The target is a PEGA domain-containing protein from Pseudomonadota.

Target sequence: MEYVKITFPTNRLVYIDGEQNGCTNEVLRVDAGSHIFELGNLENYRPSSRKVLVQDTTVLEPLEIAFYRKDA

Starting antibody Fv, with VH and VL each numbered sequentially: VH: QVQLVQSGAEVKKPGASVKVSCKASGYTSTNYLMHWVRQAPGQGLEWMGWIYFDTGTTNYTQMFQGRVTMTRDTSISTAYMEVSRLRSDDTAVYYCARDGGEVIVSHYFDVWGKGTTVTVSS VL: QSALTQPPSASGSPGQSVTISCTGTSSDVVDYDLVSWYQQHPGKAPKLMIYEASKRASGVPDRFSGSKSGNTASLTVSGLQAEDEADYYCSSKLEGLKYVFGGGTKLTVL

Predicted starting complex, target first:
């Protein structure tokens, strides 16, 4: 059981491997291994997705995965 | 040099299953998604789903959920797509297509197989 | 019904320009920055022509161009040639790493 925090200036839905799983700026639970992360509301964020290996995390030290506004 | 080679044409009866293969060459297949797209005679392209070669994770369109299974064998760089409980309206050309992104998911299909014709008739 | 609507047909004479539209319902359902365009000749697999709305795939002539505005992506084929006669499909990403194709446009060169 691993922990991630997907960061973005606003709160958006998070999709992990195409399945809805919580929101940005929250600590989320995910299985160890490679995953594909993306946001909901398809608009104004980059990159459009991220392939990230998740391992060696804790609830107090989650892996941070950043997304940004396109217009920033 | 990058290419996708698909298995040959299939003729099936309603209620049967079909498994189509797609062998990848000329690139590191484990880094990419493989998409499957079908096209019924005289109709448009229909996205079915993808498989991530690295993990075997799949994502299917809702219409095919419960009837389609996508798998891969990383040792021979081959993806498979199986449709069960075939109906006559599953008659189509089935394509494999690579997602163009090695590091990210690119969301476009840059290399296509030549297609596998599946005919479902009694 | 597809989330992307294309006209079923388009036509032009050699040397002219033709624009094929691809219209969606909302940008929060379809990402128009990620529209791609495919050319398909009879009996052949589709070929990527345009990706990320406006970028040409390798080997595609510059007479093929893509653009987007509002809920519409467009493919423009200028300097029309006989070999451009084919079916053209747009595609884009939906939420949840799902994908959709437009219904396709048959381009006839008169």
């Amino acid at each position: 059981m691993e922990y991630v925090k997907i960061t973005f200036p606003t709160n958006r839905l998070v999709y992990i491997d195409g399945e809805q799983n919580g929101c940005t700026n929250e600590v989320l639970r995910v299985d160890a291994g490679s995953h594909i992360f993306e946001l909901g509301n398809l608009e104004n964020y980059r990159p459009s997705s991220r392939k990230v290996l998740v391992q060696d995390t804790t609830v107090l030290e989650p892996l941070e995965i950043a997304f940004y506004r396109k217009d920033a | 040099q990058v290419q996708l080679v698909q298995s040959g044409a299939e003729v099936k009866k309603p209620g049967a299953s079909v498994k189509v293969s797609c062998k990848a060459s000329g690139y590191t297949s484990t880094n990419y998604l493989m998409h499957w797209v079908r096209q019924a005679p005289g109709q448009g392209l229909e996205w079915m789903g993808w498989i991530y070669f690295d993990t075997g994770t799949t994502n299917y369109t809702q219409m095919f959920q419960g009837r389609v299974t996508m798998t891969r064998d990383t040792s021979i760089s081959t993806a498979y797509m199986e449709v069960s409980r075939l109906r006559s309206d599953d008659t189509a050309v089935y394509y494999c297509a690579r997602d163009g992104g090695e590091v990210i998911v690119s969301h476009y299909f840059d290399v296509w197989g030549k297609g596998t014709t599946v005919t479902v008739s009694s | 019904q597809s989330a992307l609507t294309q006209p079923p047909s388009a036509s032009g004479s050699p040397g002219q320009s033709v624009t094929i539209s691809c219209t969606g319902t909302s940008s929060d359902v379809v990402d128009y920055d990620l529209v791609s365009w495919y050319q398909q000749h009879p009996g052949k697999a589709p070929k990527l022509m345009i990706y990320e709305a406006s970028k040409r795939a390798s080997g595609v002539p510059d007479r093929f161009s893509g653009s987007k505005s509002g809920n519409t992506a467009s493919l423009t084929v200028s300097g029309l040639q006989a070999e451009d006669e084919a079916d053209y499909y747009c595609s884009s990403k939906l939420e949840g790493l799902k994908y959709v194709f437009g219904g396709g446009t048959k381009l006839t060169v008169l």

All structures here are computed, so every effect on binding is a prediction rather than a measurement.

## Variant 1

VH T55N + G100T strengthens the modelled interaction. In CDR-H2, Thr55 rests against target Ser34, whereas the Asn55 amide hydrogen-bonds to both the Ser34 backbone and target Asp17. VH position 100, in CDR-H3, makes no stable contact as either residue. The new hydrogen bonds are a plausible cause, although the changes are not tested separately. Both are carried into the parent, the best design so far.

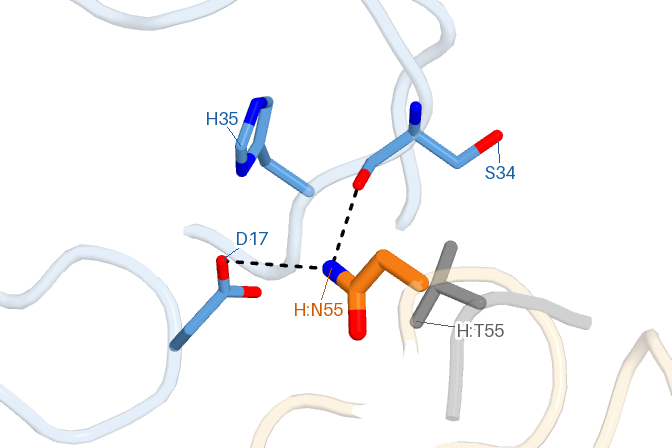
VH T55N beside target Asp17, Ser34 and His35, with the old side chain gray, the new one orange and target residues blue. The close-ups each come from a single predicted structure, whose polar contacts are dashed; the text goes by what most predictions agree on, which may be fewer bonds.

## Variant 2

With VH T57I + VL D28E, the modelled interaction is essentially unchanged. VH position 57 lies against target Asp17 either way. In CDR-L1, Asp28 only grazes the target's Asn41–Glu43 loop, while the longer Glu28 contacts it and forms a backbone hydrogen bond with target Leu42. This also brings a negative charge close to target Glu43, and VH Asn55 loses its bond to Asp17, so gains and costs may cancel. Neither change is kept.

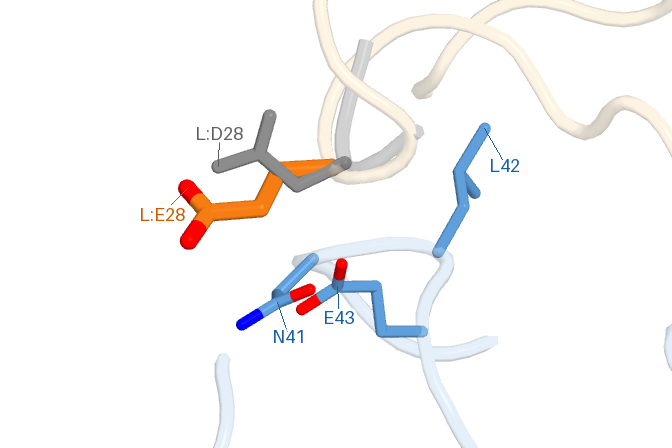
VL D28E beside target Asn41, Leu42 and Glu43.

## Variant 3

VH Y32S + T57I gives a stronger modelled interaction. Ser32 in CDR-H1 only brushes target Lys51, as the tyrosine does, and VH Ile57 keeps the contact with target Asp17. Elsewhere, VH Ile104 gains contact with target Pro47, and VH Asn55 loses its bond to Asp17. These small shifts do not clearly explain the gain. Both changes join the parent.

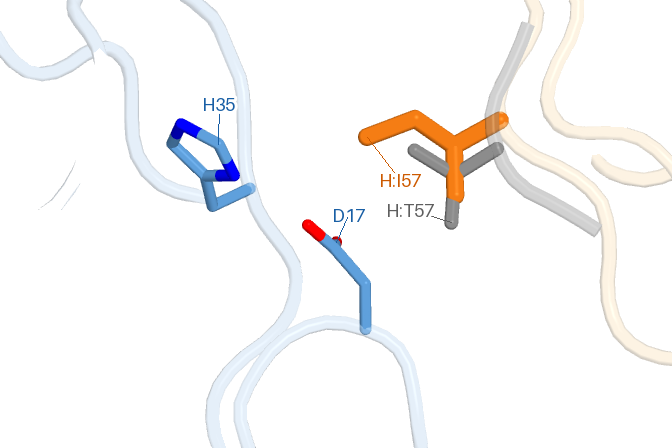
VH T57I with target Asp17 and His35.

## Variant 4

After VH V103E, the modelled interaction gets stronger. This CDR-H3 residue bonds to target Lys51 backbone to backbone with either side chain, and VH Val105 now also leans on Lys51. Glutamate may suit the positive surroundings of target Arg50 and Lys51 better than valine, though no salt bridge appears. The change is retained.

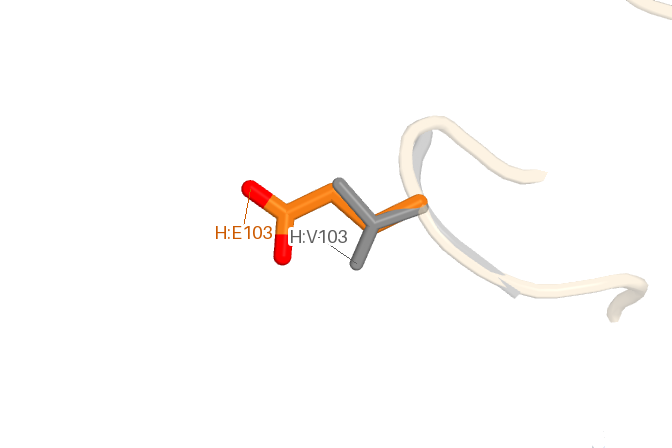
VH V103E, with no target residue near enough to be drawn.

## Variant 5

VL K93G + L97K makes the modelled interaction much weaker, and the Fv cannot be placed reliably. In the parent's CDR-L3, Lys93 forms a salt bridge with target Glu38, and Leu97 lies against target Gly18, Ile36 and Glu38. Removing the charge pair, or putting a charge beside the hydrophobic Ile36, could each be responsible. The parent stands.

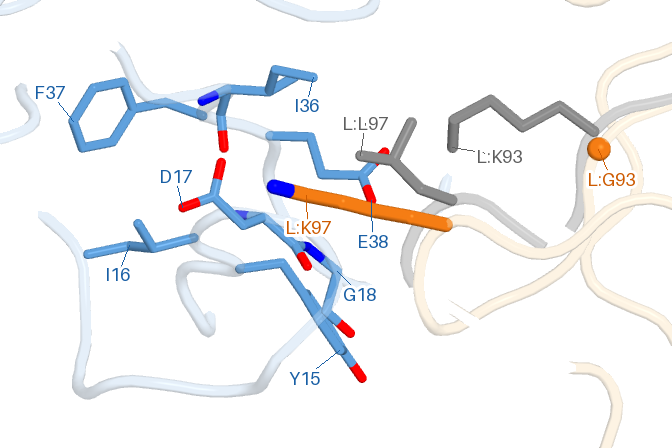
VL K93G + L97K laid onto the parent's pose, near target Gly18, Ile36 and Glu38.

## Variant 6

VH W50K + V105L greatly weakens the modelled interaction, leaving no dependable binding geometry. In the parent, VH Trp50 contacts target Asp17, while VH Val105 sits among target Ile36, Ser49 and Lys51 and bonds to Ser49 through its backbone. Lysine lacks the broad face of tryptophan, and leucine may fit the valine's site poorly. Both changes are discarded.

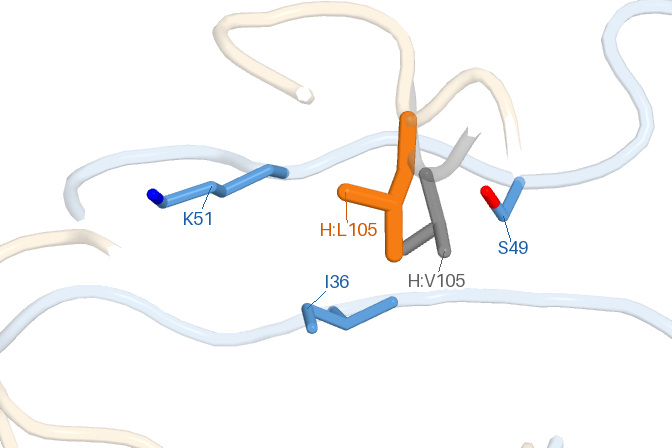
VH V105L among target Ile36, Ser49 and Lys51.

## Variant 7

With VL V29P + L97G, the modelled interaction becomes stronger. In CDR-L1, Pro29 settles against target Leu42, which Val29 hardly reaches, though VL Ser27 loses its hydrogen bond to target Glu43. VL Gly97 gives up the leucine's contacts with target Gly18 and Ile36 and its backbone bond to Glu38, which it now only skims. Proline may stiffen its loop and glycine may relieve crowding, but their contributions cannot be separated. Both are carried forward.

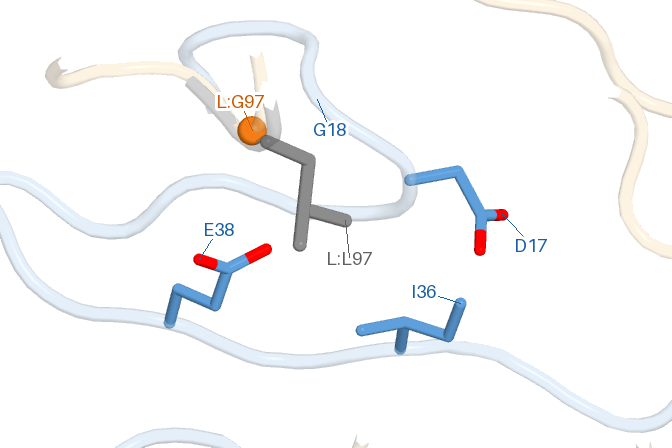
VL L97G with target Asp17, Gly18, Ile36 and Glu38.

## Variant 8

VH Y52D + I104V yields a far weaker modelled interaction. The ring of VH Tyr52 covers the target strand from Ser34 to Ile36. Aspartate instead forms a salt bridge with target Lys51, as does VH Asp54, which leaves target Ser34. VH Val104 loses the isoleucine's contacts with target Pro47 and Ser49, and VH Asn31 loses its backbone bond to Lys51. The new charge pairs apparently cannot replace what is lost, and the parent is kept.

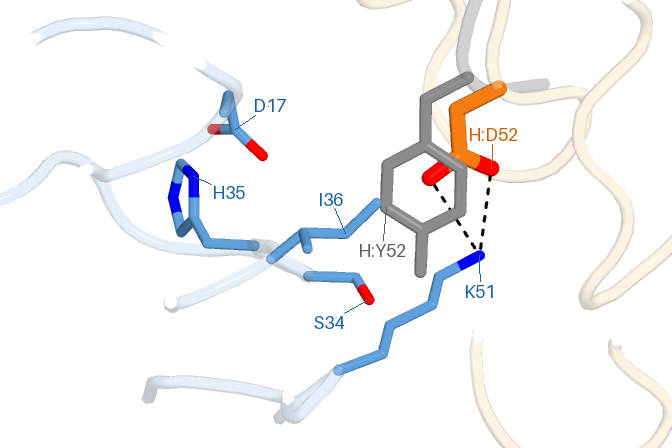
VH Y52D with target Asp17, Ser34, His35, Ile36 and Lys51.

## Variant 9

VL G97Y alone weakens the modelled interaction sharply. Where glycine scarcely meets the target, tyrosine contacts target Asp17, Gly18, Ile36 and Glu38 and hydrogen-bonds to the backbone from Ile36 to Glu38. The added contacts do not explain the loss. One possibility is that fitting a bulky ring here strains CDR-L3 or displaces water from the target's acidic groups. Glycine stays.

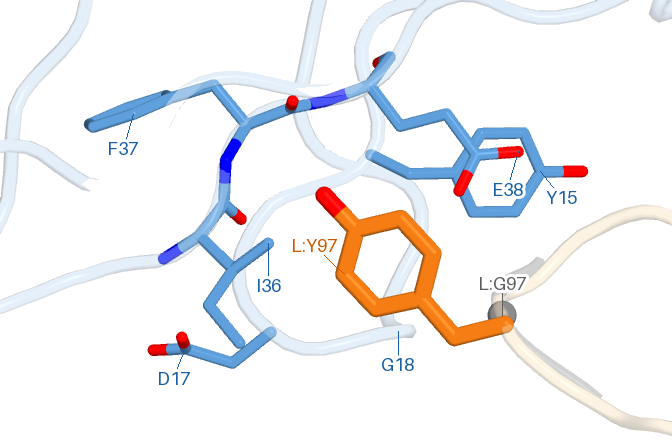
VL G97Y near target Asp17, Gly18, Ile36, Phe37 and Glu38.

## Variant 10

For VH W50H + VL D31L, the modelled interaction is much weaker and the pose is uncertain. Histidine offers target Asp17 a smaller ring than VH Trp50, while leucine removes a CDR-L1 charge that only marginally contacts target Leu42. Together with variant 6, this suggests that the tryptophan matters, although it is never changed alone. Neither change is adopted.

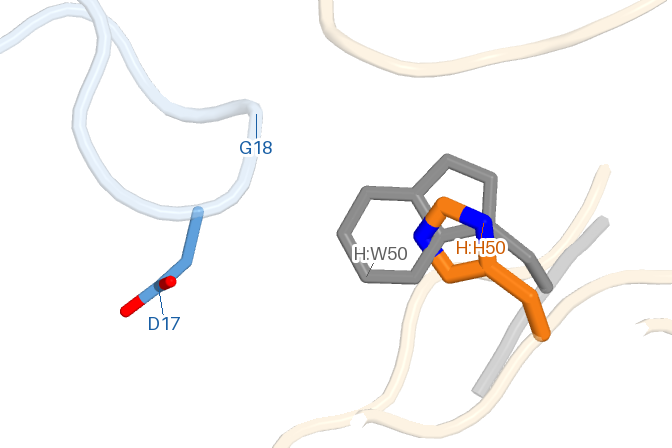
VH W50H beside target Asp17 and Gly18.

## Variant 11

VH G101Q weakens the modelled interaction. The backbone hydrogen bond from this CDR-H3 position to target Lys51 persists, and VH Tyr52 gains contact with that lysine, so the contacts offer no clear cause. Glycine may allow a loop shape that glutamine adopts less easily. The parent keeps VH Gly101.

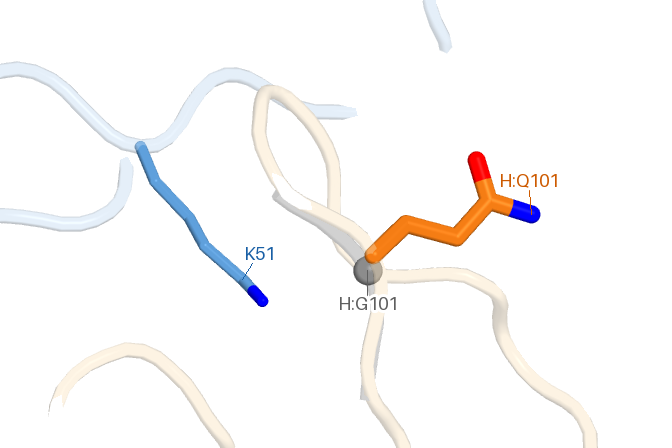
VH G101Q beside target Lys51.

## Variant 12

VL L94F + G96E leaves the modelled interaction far weaker, with no trustworthy placement of the Fv. Both CDR-L3 residues touch the target only lightly in the parent, Leu94 at target Leu42 and Gly96 at target Tyr15 and Gly18. Larger side chains may crowd the loop, and glutamate would add negative charge near target Asp17 and Glu38. The pair is dropped.

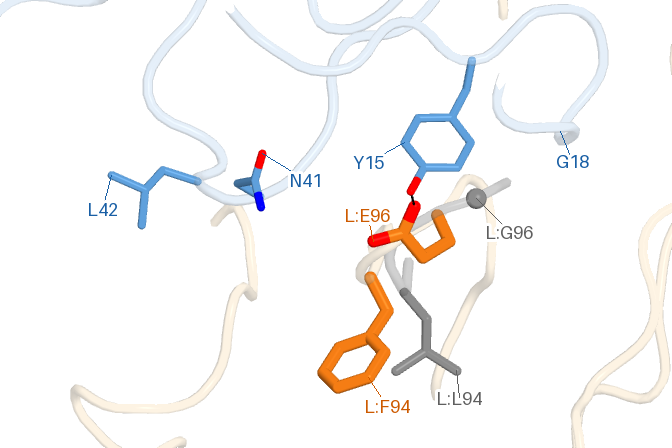
VL L94F + G96E with target Tyr15, Gly18, Asn41 and Leu42.

## Variant 13

With VH Y52R + VL G97Q, the modelled interaction gets much weaker. VH Arg52 contacts target Ser34 and Ile36 and hydrogen-bonds to Ser34, but misses His35, and VH Asp54 loses its hold on Ser34. VL Gln97 fills the same site as the tyrosine of variant 9, bonding to the target backbone at Gly18 and Ile36. The lost aromatic ring and the added bulk may both contribute. The parent is unchanged.

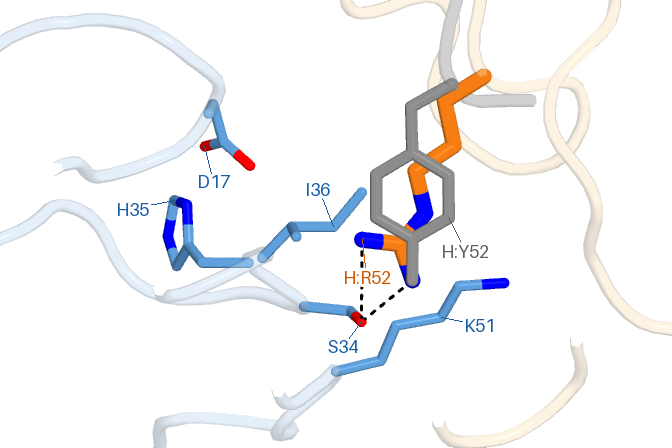
VH Y52R with target Asp17, Ser34, His35, Ile36 and Lys51.

## Variant 14

VH V105A + H107L substantially weakens the modelled interaction. VH Ala105 loses the valine's close fit against target Ile36, Ser49 and Lys51, along with the backbone bond to Ser49. VH Leu107 cannot reproduce the histidine's hydrogen bond to target Ser48. New salt bridges, from VH Glu103 to target Arg50 and from VL Asp31 to target Lys70, seem unable to compensate. Both changes are set aside.

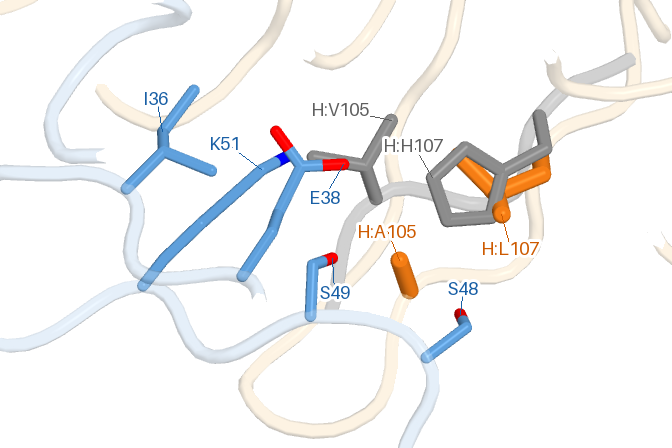
VH V105A + H107L near target Ile36, Ser48, Ser49 and Lys51.

## Variant 15

VH T100E + VL L94K leaves the modelled interaction about the same. VH Thr100 is at the fringe of target Lys51, and glutamate there finds no stable partner. VL Lys94, like the leucine, only grazes target Leu42. These peripheral positions appear to tolerate charge, at least together, and the parent remains.

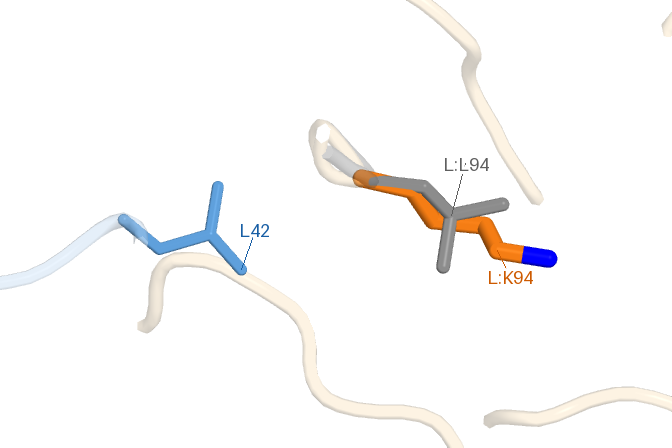
VL L94K beside target Leu42.

## Variant 16

VH N31L + I104V produces a weaker modelled interaction. Leu31 in CDR-H1 loses the backbone hydrogen bond to target Lys51, and VH Asp54 loses its bond to target Ser34. Unlike in variant 8, VH Val104 keeps contact with target Pro47 and Ser49. The missing hydrogen bonds may therefore be the cause, though neither change is isolated. Neither is kept.

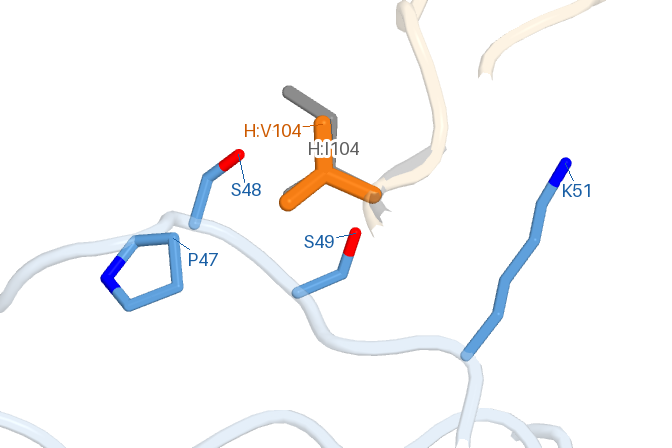
VH I104V with target Pro47, Ser48, Ser49 and Lys51.

## Variant 17

After VH Y52F + VL K93Y, the modelled interaction is far weaker. VH Phe52 still lies on target Ser34 and Ile36 but no longer on His35. VL Tyr93 touches and hydrogen-bonds to target Glu38, replacing a salt bridge with a neutral contact. Although VL Asp31 gains a salt bridge to target Lys70, losing the lysine's charge, the VH hydroxyl or both appears costly. The parent is retained.

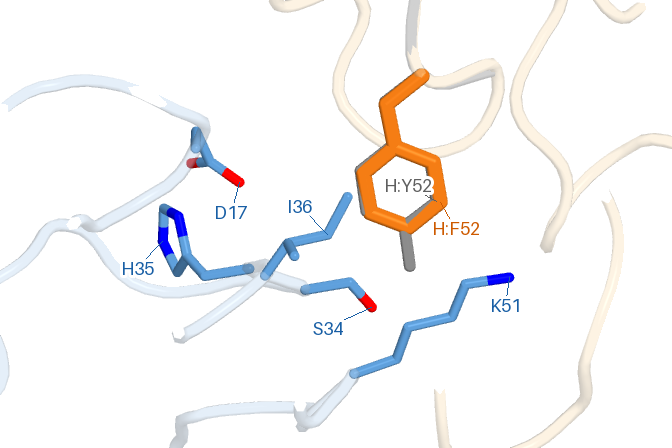
VH Y52F with target Asp17, Ser34, His35, Ile36 and Lys51.

## Variant 18

VH V105T + VL K93A weakens the modelled interaction greatly, and no reliable pose emerges. Threonine resembles valine in shape but would bring a hydroxyl near target Ile36, while alanine cannot pair with target Glu38. Either could account for the loss, and neither is carried forward.

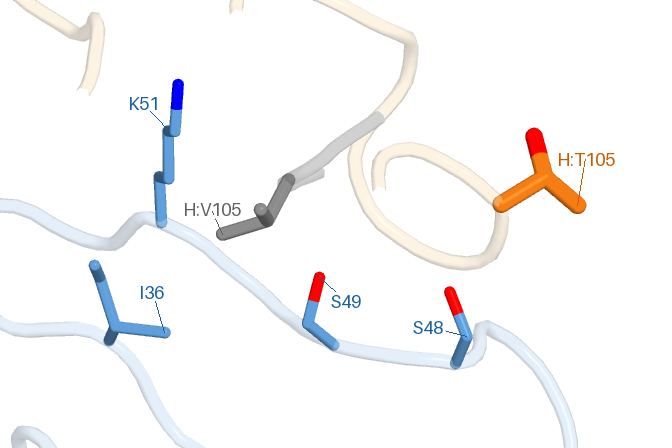
VH V105T laid onto the parent's pose, with target Ile36, Ser48, Ser49 and Lys51.

## Final design and target preferences

The best design is variant 7, whose modelled interaction is much stronger than that of the starting Fv. It carries VH Y32S + T55N + T57I + G100T + V103E and VL V29P + L97G.

Final sequence: VH: QVQLVQSGAEVKKPGASVKVSCKASGYTSTNSLMHWVRQAPGQGLEWMGWIYFDNGITNYTQMFQGRVTMTRDTSISTAYMEVSRLRSDDTAVYYCARDTGEEIVSHYFDVWGKGTTVTVSS VL: QSALTQPPSASGSPGQSVTISCTGTSSDPVDYDLVSWYQQHPGKAPKLMIYEASKRASGVPDRFSGSKSGNTASLTVSGLQAEDEADYYCSSKLEGGKYVFGGGTKLTVL

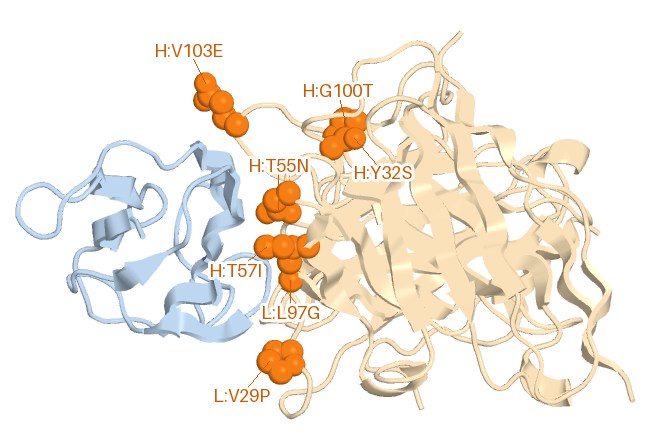
The whole final complex, with the target pale blue, the binder pale orange and side chains that differ from the start as orange spheres.

The predictions favor a CDR-H3 that follows the target from Pro47 to Lys51. VH Gly101, Glu103 and Val105 supply backbone hydrogen bonds, joined by VH Asn31 from CDR-H1. Branched hydrophobic side chains at VH 104 and 105 provide the close fit, and VH His107 bonds to target Ser48. Single changes support glycine over glutamine at VH 101 and glutamate over valine at VH 103.

Around target Asp17 and Ser34–Ile36, the models favor the aromatic VH Trp50 and Tyr52, flanked by hydrophobic VH Leu33 and Ile57. Short polar residues at VH 54 and 55 bond to target Ser34, and in the final model VH Asn55 also bonds to Asp17. On VL, the favored arrangement pairs Lys93 with target Glu38, Asp33 with target Lys70, Glu95 with target Tyr15 and Asn41, and Pro29 with target Leu42.

The predictions argue against a bulky residue at VL 97, even one that adds contacts. They also disfavor replacing VH Trp50, Tyr52 or Val105, or VL Lys93, although that evidence comes entirely from paired changes. Where close-fitting contacts and hydrogen bonds along the target's strands are lost, new salt bridges do not restore the predicted binding.